Designing a minibinder for a bacterial MD-2-related lipid-recognition domain-containing protein

A site built mostly from β-strands poses two chemical problems at once: exposed backbone groups need hydrogen-bond partners, while a mixture of greasy, polar and charged side chains needs compatible neighbours. Here that site belongs to a bacterial MD-2-related lipid-recognition domain-containing protein, or possibly one domain of it.

Target sequence: MTDVVFANSENPITPSISIIHDDESFRVEWVALNVSAQDLPSFVDRLLVERIPEGCPGSDDVSHEAVFDSDVDGDPDDFTEPDLLAGETGPLMEPQVGPFPVGDYRLTVTLANDLGVGHTTFHCVPVVAAV

Starting binder, 91 residues: LSIDLDKPVSKEERKKILEKVAEAAKKIFNGEIEIRLEGNTIILKLTSKNPRNQKLKDGRREFLMQLNEDMTFEQFARVIRYVIRQIEKYQ

Co-folded model of the target and the binder:
């Protein structure tokens, strides 16, 4: 009859984001890591890609334009993950996004359910012209 | 046993452990490897020279993993295990 409370841990899940540099742009994929001792119920992913027109790393005080936001542009079914057992890693998430034009970008992956939120941000993802 | 797995791991301990992982990984990884801690973020950069690793342009892959401010040694070890598995996967 003892309830286990996730609220005592800041972020029970942490996304591991990888950037794959491919030709003139990038691809993104991630894996959820359940760093807690508790099984996590199903959660929703959010991928946010923002253009940084002033150049990397960008100002924290400036609102940046989203060039992709899975909450707006994505299929919800592609961004919902199943229950994740304590100490385990989730499936590889590899949405098809981009390609992104030459420029500098900020990329954030957020994993969230009713019990908690985890996020990781690449503050500077440059796309450069091919040489 | 000198380490209590339920005990919090400090930023200094995280950095020291990651340095040991990097040192060990450089001995076995076929290519270049960089592991560093920036604040609470692990940055792992792999440049594989293995020709079988056809998934990476120029063999490059970058990983970021955000750590919680407070983590136990057990929780941190789970992240380290994931880091080691990525190093082995792209070797």
């Amino acid at each position: 009859m003892t309830d286990v409370v996730f609220a005592n841990s800041e972020n029970p899940i942490t996304p591991s984001i990888s950037i794959i540099h491919d030709d003139e742009s990038f691809r993104v994929e991630w894996v959820a890591l359940n760093v807690s001792a508790q099984d996590l119920p199903s959660f929703v992913d959010r991928l946010l890609v923002e253009r940084i027109p002033e150049g990397c790393p960008g100002s924290d005080d400036v609102s940046h334009e989203a060039v992709f936001d899975s909450d707006v542009d994505g299929d919800p079914d592609d961004f919902t993950e199943p229950d994740l057992l304590a100490g385990e890693t989730g499936p590889l998430m590899e949405p098809q996004v981009g390609p992104f034009p030459v420029g500098d970008y900020r990329l954030t992956v957020t994993l969230a359910n009713d019990l908690g939120v985890g996020h990781t941000t690449f503050h500077c993802v440059p796309v450069v012209a091919a040489v | 046993l000198s380490i209590d797995l339920d005990k919090p791991v400090s930023k200094e301990e995280r950095k020291k452990i990651l340095e040991k992982v990097a040192e060990a990984a450089k001995k076995i990884f076929n290519g270049e490897i960089e592991i560093r801690l920036e604040g609470n973020t692990i940055i792992l950069k792999l440049t594989s020279k293995n020709p079988r690793n056809q998934k990476l342009k120029d063999g490059r892959r970058e990983f970021l993993m955000q750590l919680n401010e407070d983590m136990t040694f057990e929780q941190f070890a789970r992240v380290i295990r994931y880091v080691i598995r990525q190093i082995e996967k792209y070797q």

Nothing has been assayed; all structures and effects on binding are a model's predictions.

At the start, the binder's third strand pairs with target I17 and I19, and its second helix lies against target V31, L33 and V35. Each variant is made from the template, meaning the leading design so far. Target residues are always called that; all others are the binder's.

Do E62→R, L64→P and Q75→M give better affinity than the template has? No, predicted affinity is far poorer. In the template, E62 and L64 pair backbones with target I19 and I17, and Q75 rests on target V35. The variant has no reliable placement. Proline lacks the amide hydrogen used in strand pairing, making it a plausible but unproven culprit.

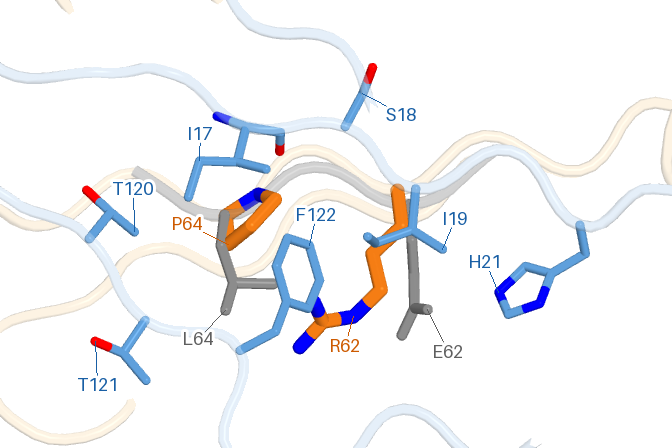
L64→P and E62→R are laid onto the template's pose, with old side chains gray, new ones orange and target residues, including I17, I19 and H21, blue. Only one of the repeated predictions is pictured each time, with dashes for its possible hydrogen bonds; the text follows the consensus of the predictions, so the two can differ.

Which binds more tightly, the template or a variant with L56→K, E62→D and M65→E? The template is predicted to, by a wide margin. Its L56 and M65 touch target I20 and S16, and E62 hydrogen-bonds to target H21. The new contacts are uncertain, but charging two nonpolar positions could be costly, as could aspartate's shorter reach.

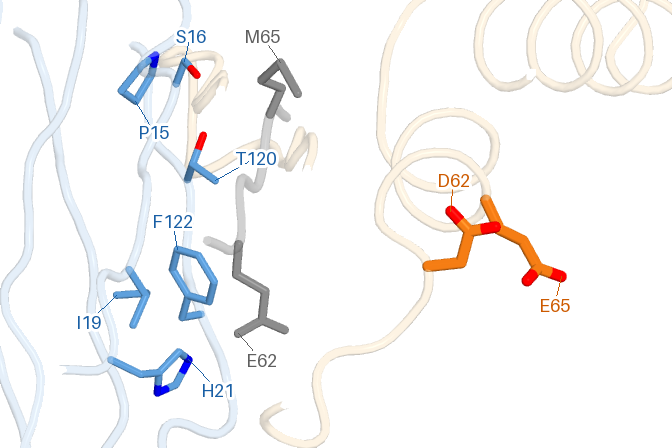
E62→D and M65→E are overlaid on the template's pose near target S16, I19 and H21.

Is the combination of R61→E, E62→R and Y82→I beneficial, detrimental or neutral? Severely detrimental, as modelled. No dependable complex emerges. R61 normally forms a salt bridge with target E29, which glutamate would probably repel, and isoleucine cannot supply Y82's hydrogen bond to target S16. Reversing the charge at 62 may also contribute.

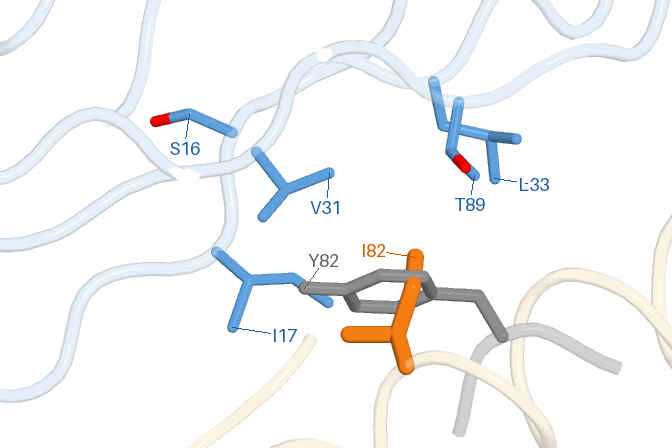
Y82→I is shown with target S16, V31, L33 and T89.

What's the binding verdict on K57→R, R61→G and R85→K? Unfavorable: weaker predicted binding. The template's loop residue K57 lies against target D22 and D23, while R85 has no lasting contact. The variant's position is unresolved. Since the changes at 57 and 85 conserve charge, suspicion falls on glycine, which removes the salt bridge and may loosen the strand.

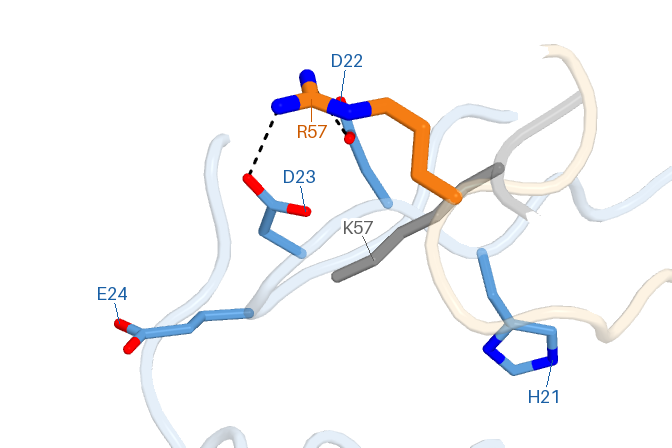
K57→R appears beside target D22, D23 and E24.

Would you estimate that N68→S strengthens, weakens or preserves binding? Preserves it, by this prediction. The loop residue N68 hydrogen-bonds to the backbone of target N11, whereas serine only grazes target E10 and N11. That bond therefore seems dispensable. The template keeps N68.

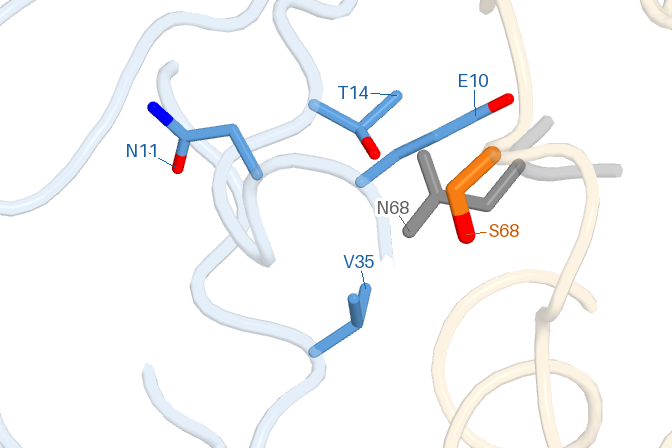
N68→S is drawn with target E10, N11 and T14.

Do R61→Y, L64→I and Q66→K rate as positive, negative or null for affinity? Strongly negative, the model predicts. Tyrosine cannot replace the salt bridge to target E29, and the other changes may disturb L64's fit against target T120 and F122 and Q66's against target T120. Without a trustworthy structure for the variant, these remain guesses.

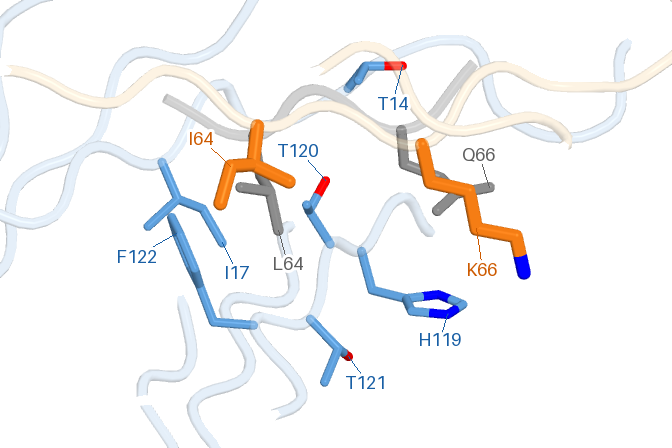
L64→I and Q66→K are superimposed on the template's pose by target T14, I17, T120 and F122.

Do K57→D, R61→K and E69→H improve on the template's affinity? No, computed affinity is poorer. K61 retains the salt bridge to target E29 but loses arginine's packing against target S18 and I20, so charge may be only part of R61's job. D57 leaves target D22 and D23, perhaps repelled, and just brushes target I20. Position 69 makes no steady contact either way, and Q66 loses its backbone hydrogen bond to target T14.

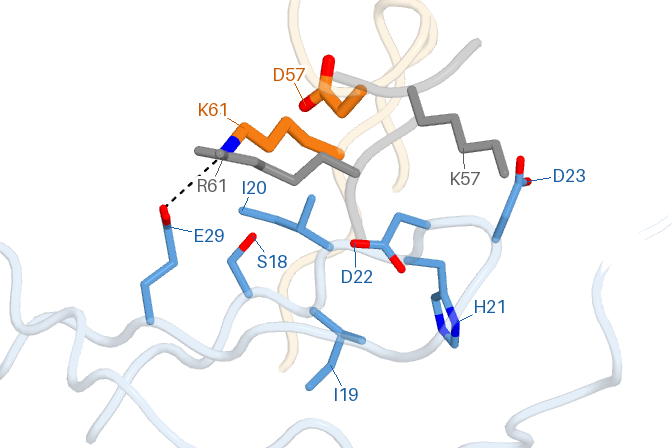
R61→K and K57→D are shown with target I20, D22, D23 and E29.

Compare the template with a variant carrying L56→Q, R61→M and N68→L: which binds more tightly? The template, by far, in the prediction. The variant cannot be placed with confidence. Methionine keeps a long side chain but offers target E29 no charge, glutamine may suit target I20 less than leucine does, and L68 has no polar group for target N11.

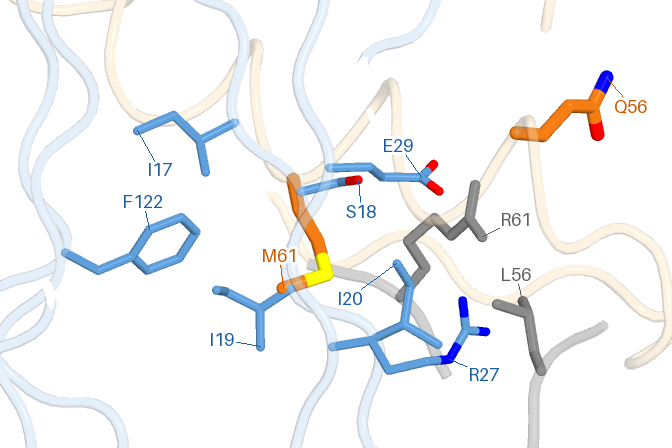
R61→M and L56→Q are laid onto the template's pose near target S18, I20 and E29.

Which label fits Y82→L: beneficial, detrimental or neutral? Detrimental, with a large predicted loss. From the second helix, Y82 hydrogen-bonds to target S16 and covers target V31, L33 and T89. This change alone leaves no convincing pose, suggesting that the ring, its hydroxyl or both help anchor the helix.

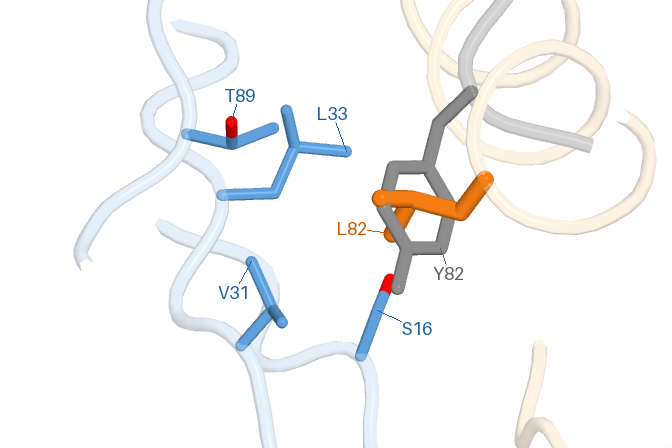
Y82→L appears among target S16, V31, L33 and T89.

What's the verdict on M65→I, N68→W and Y82→F? Unfavorable: binding is modelled as weaker. F82 still meets target S16, L33 and T89, but without the hydrogen bond. I65 only skims the target strand where M65 touched target S16, and W68 trades target N11 for V35. The binder shifts, pulling K57 off target D22 and D23 and R61 off target I20, so the missing hydroxyl is just one candidate cause.

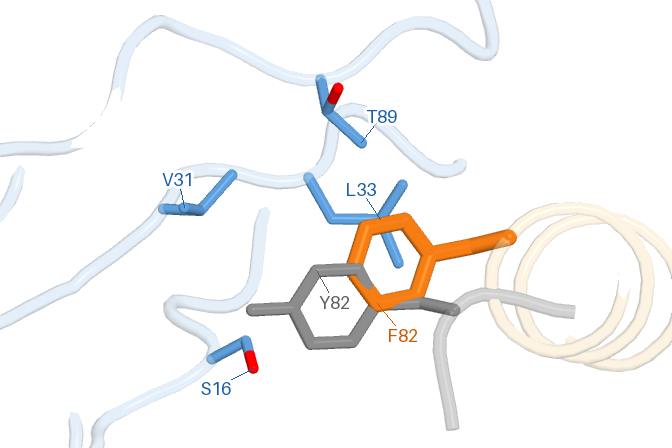
Y82→F is drawn against target S16, V31, L33 and T89.

What is your estimate for L64→M, D70→T and Y82→A: stronger, weaker or preserved binding? Weaker, by this prediction. The variant's contacts are unclear. D70 has no steady partner to lose, while methionine may fit target T120 and F122 differently. Removing Y82's ring is a likely cause, though the drop is smaller than with Y82→L, so side-chain size alone cannot explain it.

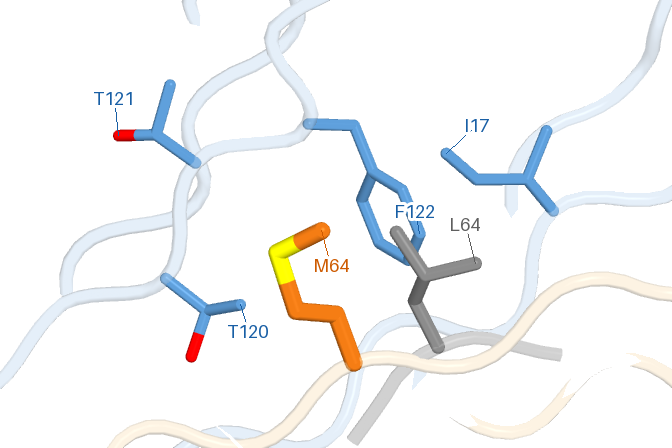
L64→M is shown beside target I17, T120 and F122.

How does F63→I rate for affinity: positive, negative or null? Positive, according to the model. Both side chains touch target S18, so their own contacts do not explain the gain. Elsewhere, R60 gains a backbone pairing with target H21, while Q66 loses its bond to target T14. Isoleucine's liking for β-strands may help extend the pairing. This variant becomes the template.

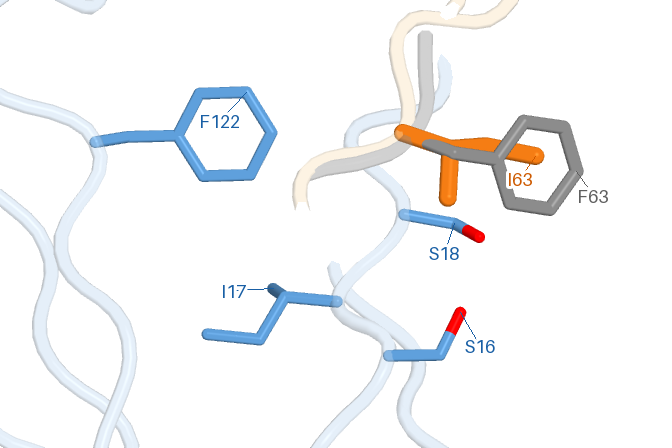
F63→I appears with target S16, I17 and S18.

Do L64→F, M65→T and Q66→V give better affinity than the new template has? Yes, better predicted affinity. Position 64 stays paired with target I17, but its side chain moves from target F122 to I19. T65 adds a hydrogen bond to target S16, which methionine merely touched. Where Q66 bonded to target T120, V66 pairs backbones with target P15 and rests against it. The binder shifts, losing the contacts of E62, I63 and N68 with target F122, S18 and N11, respectively. Strand-friendly threonine and valine may improve pairing, but credit cannot be divided. All three changes carry forward.

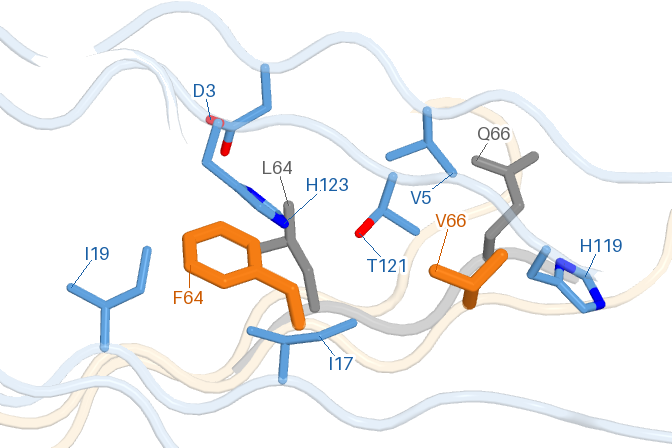
L64→F and Q66→V are drawn with target V5, I17, I19 and T121.

Between the F64→I variant and the template, which binds more tightly? The template does, as computed. Isoleucine keeps the backbone bond to target I17 but leaves target I19 for T2, T120 and F122. The pose moves: I63 and R78 gain contacts, but V66 loses target P15 and Q75 loses target V35. The aromatic ring may hold the strand in a better-paired position.

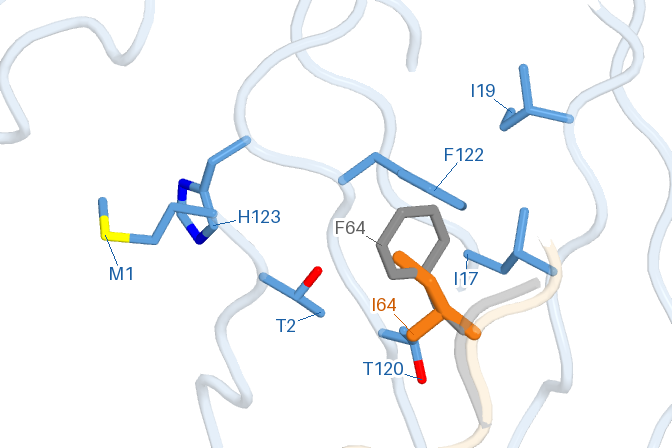
F64→I is shown among target T2, I17, I19, T120 and F122.

Is V66→M beneficial, detrimental or neutral? Neutral for predicted binding. Methionine keeps valine's pairing with target P15 and also reaches target F6 and T120, while F64 picks up target V4. The extra contact may be offset by the cost of ordering a flexible side chain. V66 stays.

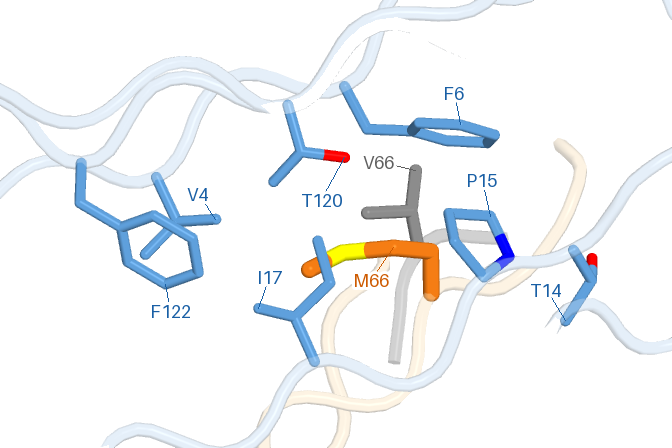
V66→M appears near target V4, F6, P15 and T120.

What's the binding verdict on L1→G, N68→Q and Q75→E? Favorable: stronger predicted binding. N68 only brushes target N11, I13 and T14, whereas the longer Q68 settles against target P12. Position 75 still touches target V35, and position 1 still has no steady contact. R78 gains hydrogen bonds to the backbone of target V35 and S36, perhaps because E75, a helical turn away, orients it. No change is isolated, and all three join the template.

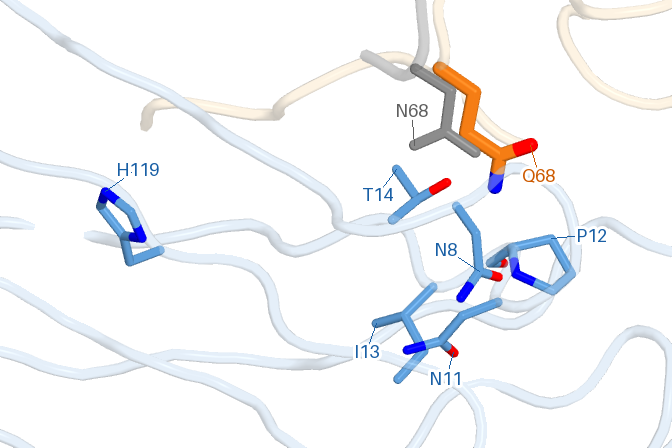
N68→Q is drawn beside target N11, P12, I13 and T14.

Would you expect E62→Y, F64→L and Q68→W to strengthen, weaken or preserve binding? Weaken it greatly, by this prediction. Backbone pairing survives, but Y62 loses glutamate's hydrogen bond to target H21 while adding contact with target M1 and F122. L64 gives up target I19 for T120, and W68 touches target V35 as well as P12. R60 swaps packing against target H21 for a salt bridge with target D23, and V66 gains a backbone bond to target T14. The new contacts apparently fail to make up for the old, though they do not explain so large a loss.

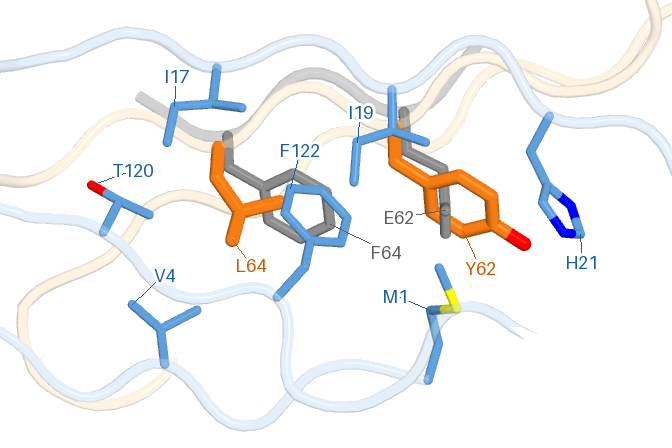
F64→L and E62→Y are shown with target I19, H21, T120 and F122.

The best design overall carries L1→G, F63→I, L64→F, M65→T, Q66→V, N68→Q and Q75→E. It has a confidently modelled interface and is predicted to bind far better than the start.

Final sequence: GSIDLDKPVSKEERKKILEKVAEAAKKIFNGEIEIRLEGNTIILKLTSKNPRNQKLKDGRREIFTVLQEDMTFEEFARVIRYVIRQIEKYQ

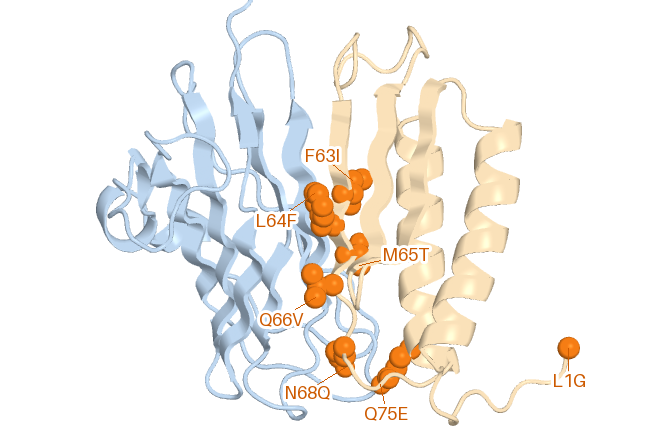
The whole final complex has the target in pale blue, the binder in pale orange and side chains that differ from the start as orange spheres.

What does this target want from a binder? The predictions favor a strand whose backbone at 60, 62, 64 and 66 pairs with target H21, I19, I17 and P15. Single changes support isoleucine over phenylalanine at 63, and phenylalanine over isoleucine at 64, facing target I19 and F122. Valine and methionine serve about equally at 66. Evidence from combined changes favors arginine at 61 for target E29 and I20, glutamate at 62 for target H21, and threonine's hydroxyl at 65 for target S16.

On the helix, the predictions favor tyrosine at 82, bonding to target S16 and covering target L33. E75, R78 and V79 gather around target V35, and the loop's Q68 meets target P12, though their separate contributions are untested. The same predictions argue against proline or glycine in the pairing strand, against replacing R61, E62 or Y82, and against adding bulk merely to touch more of the target.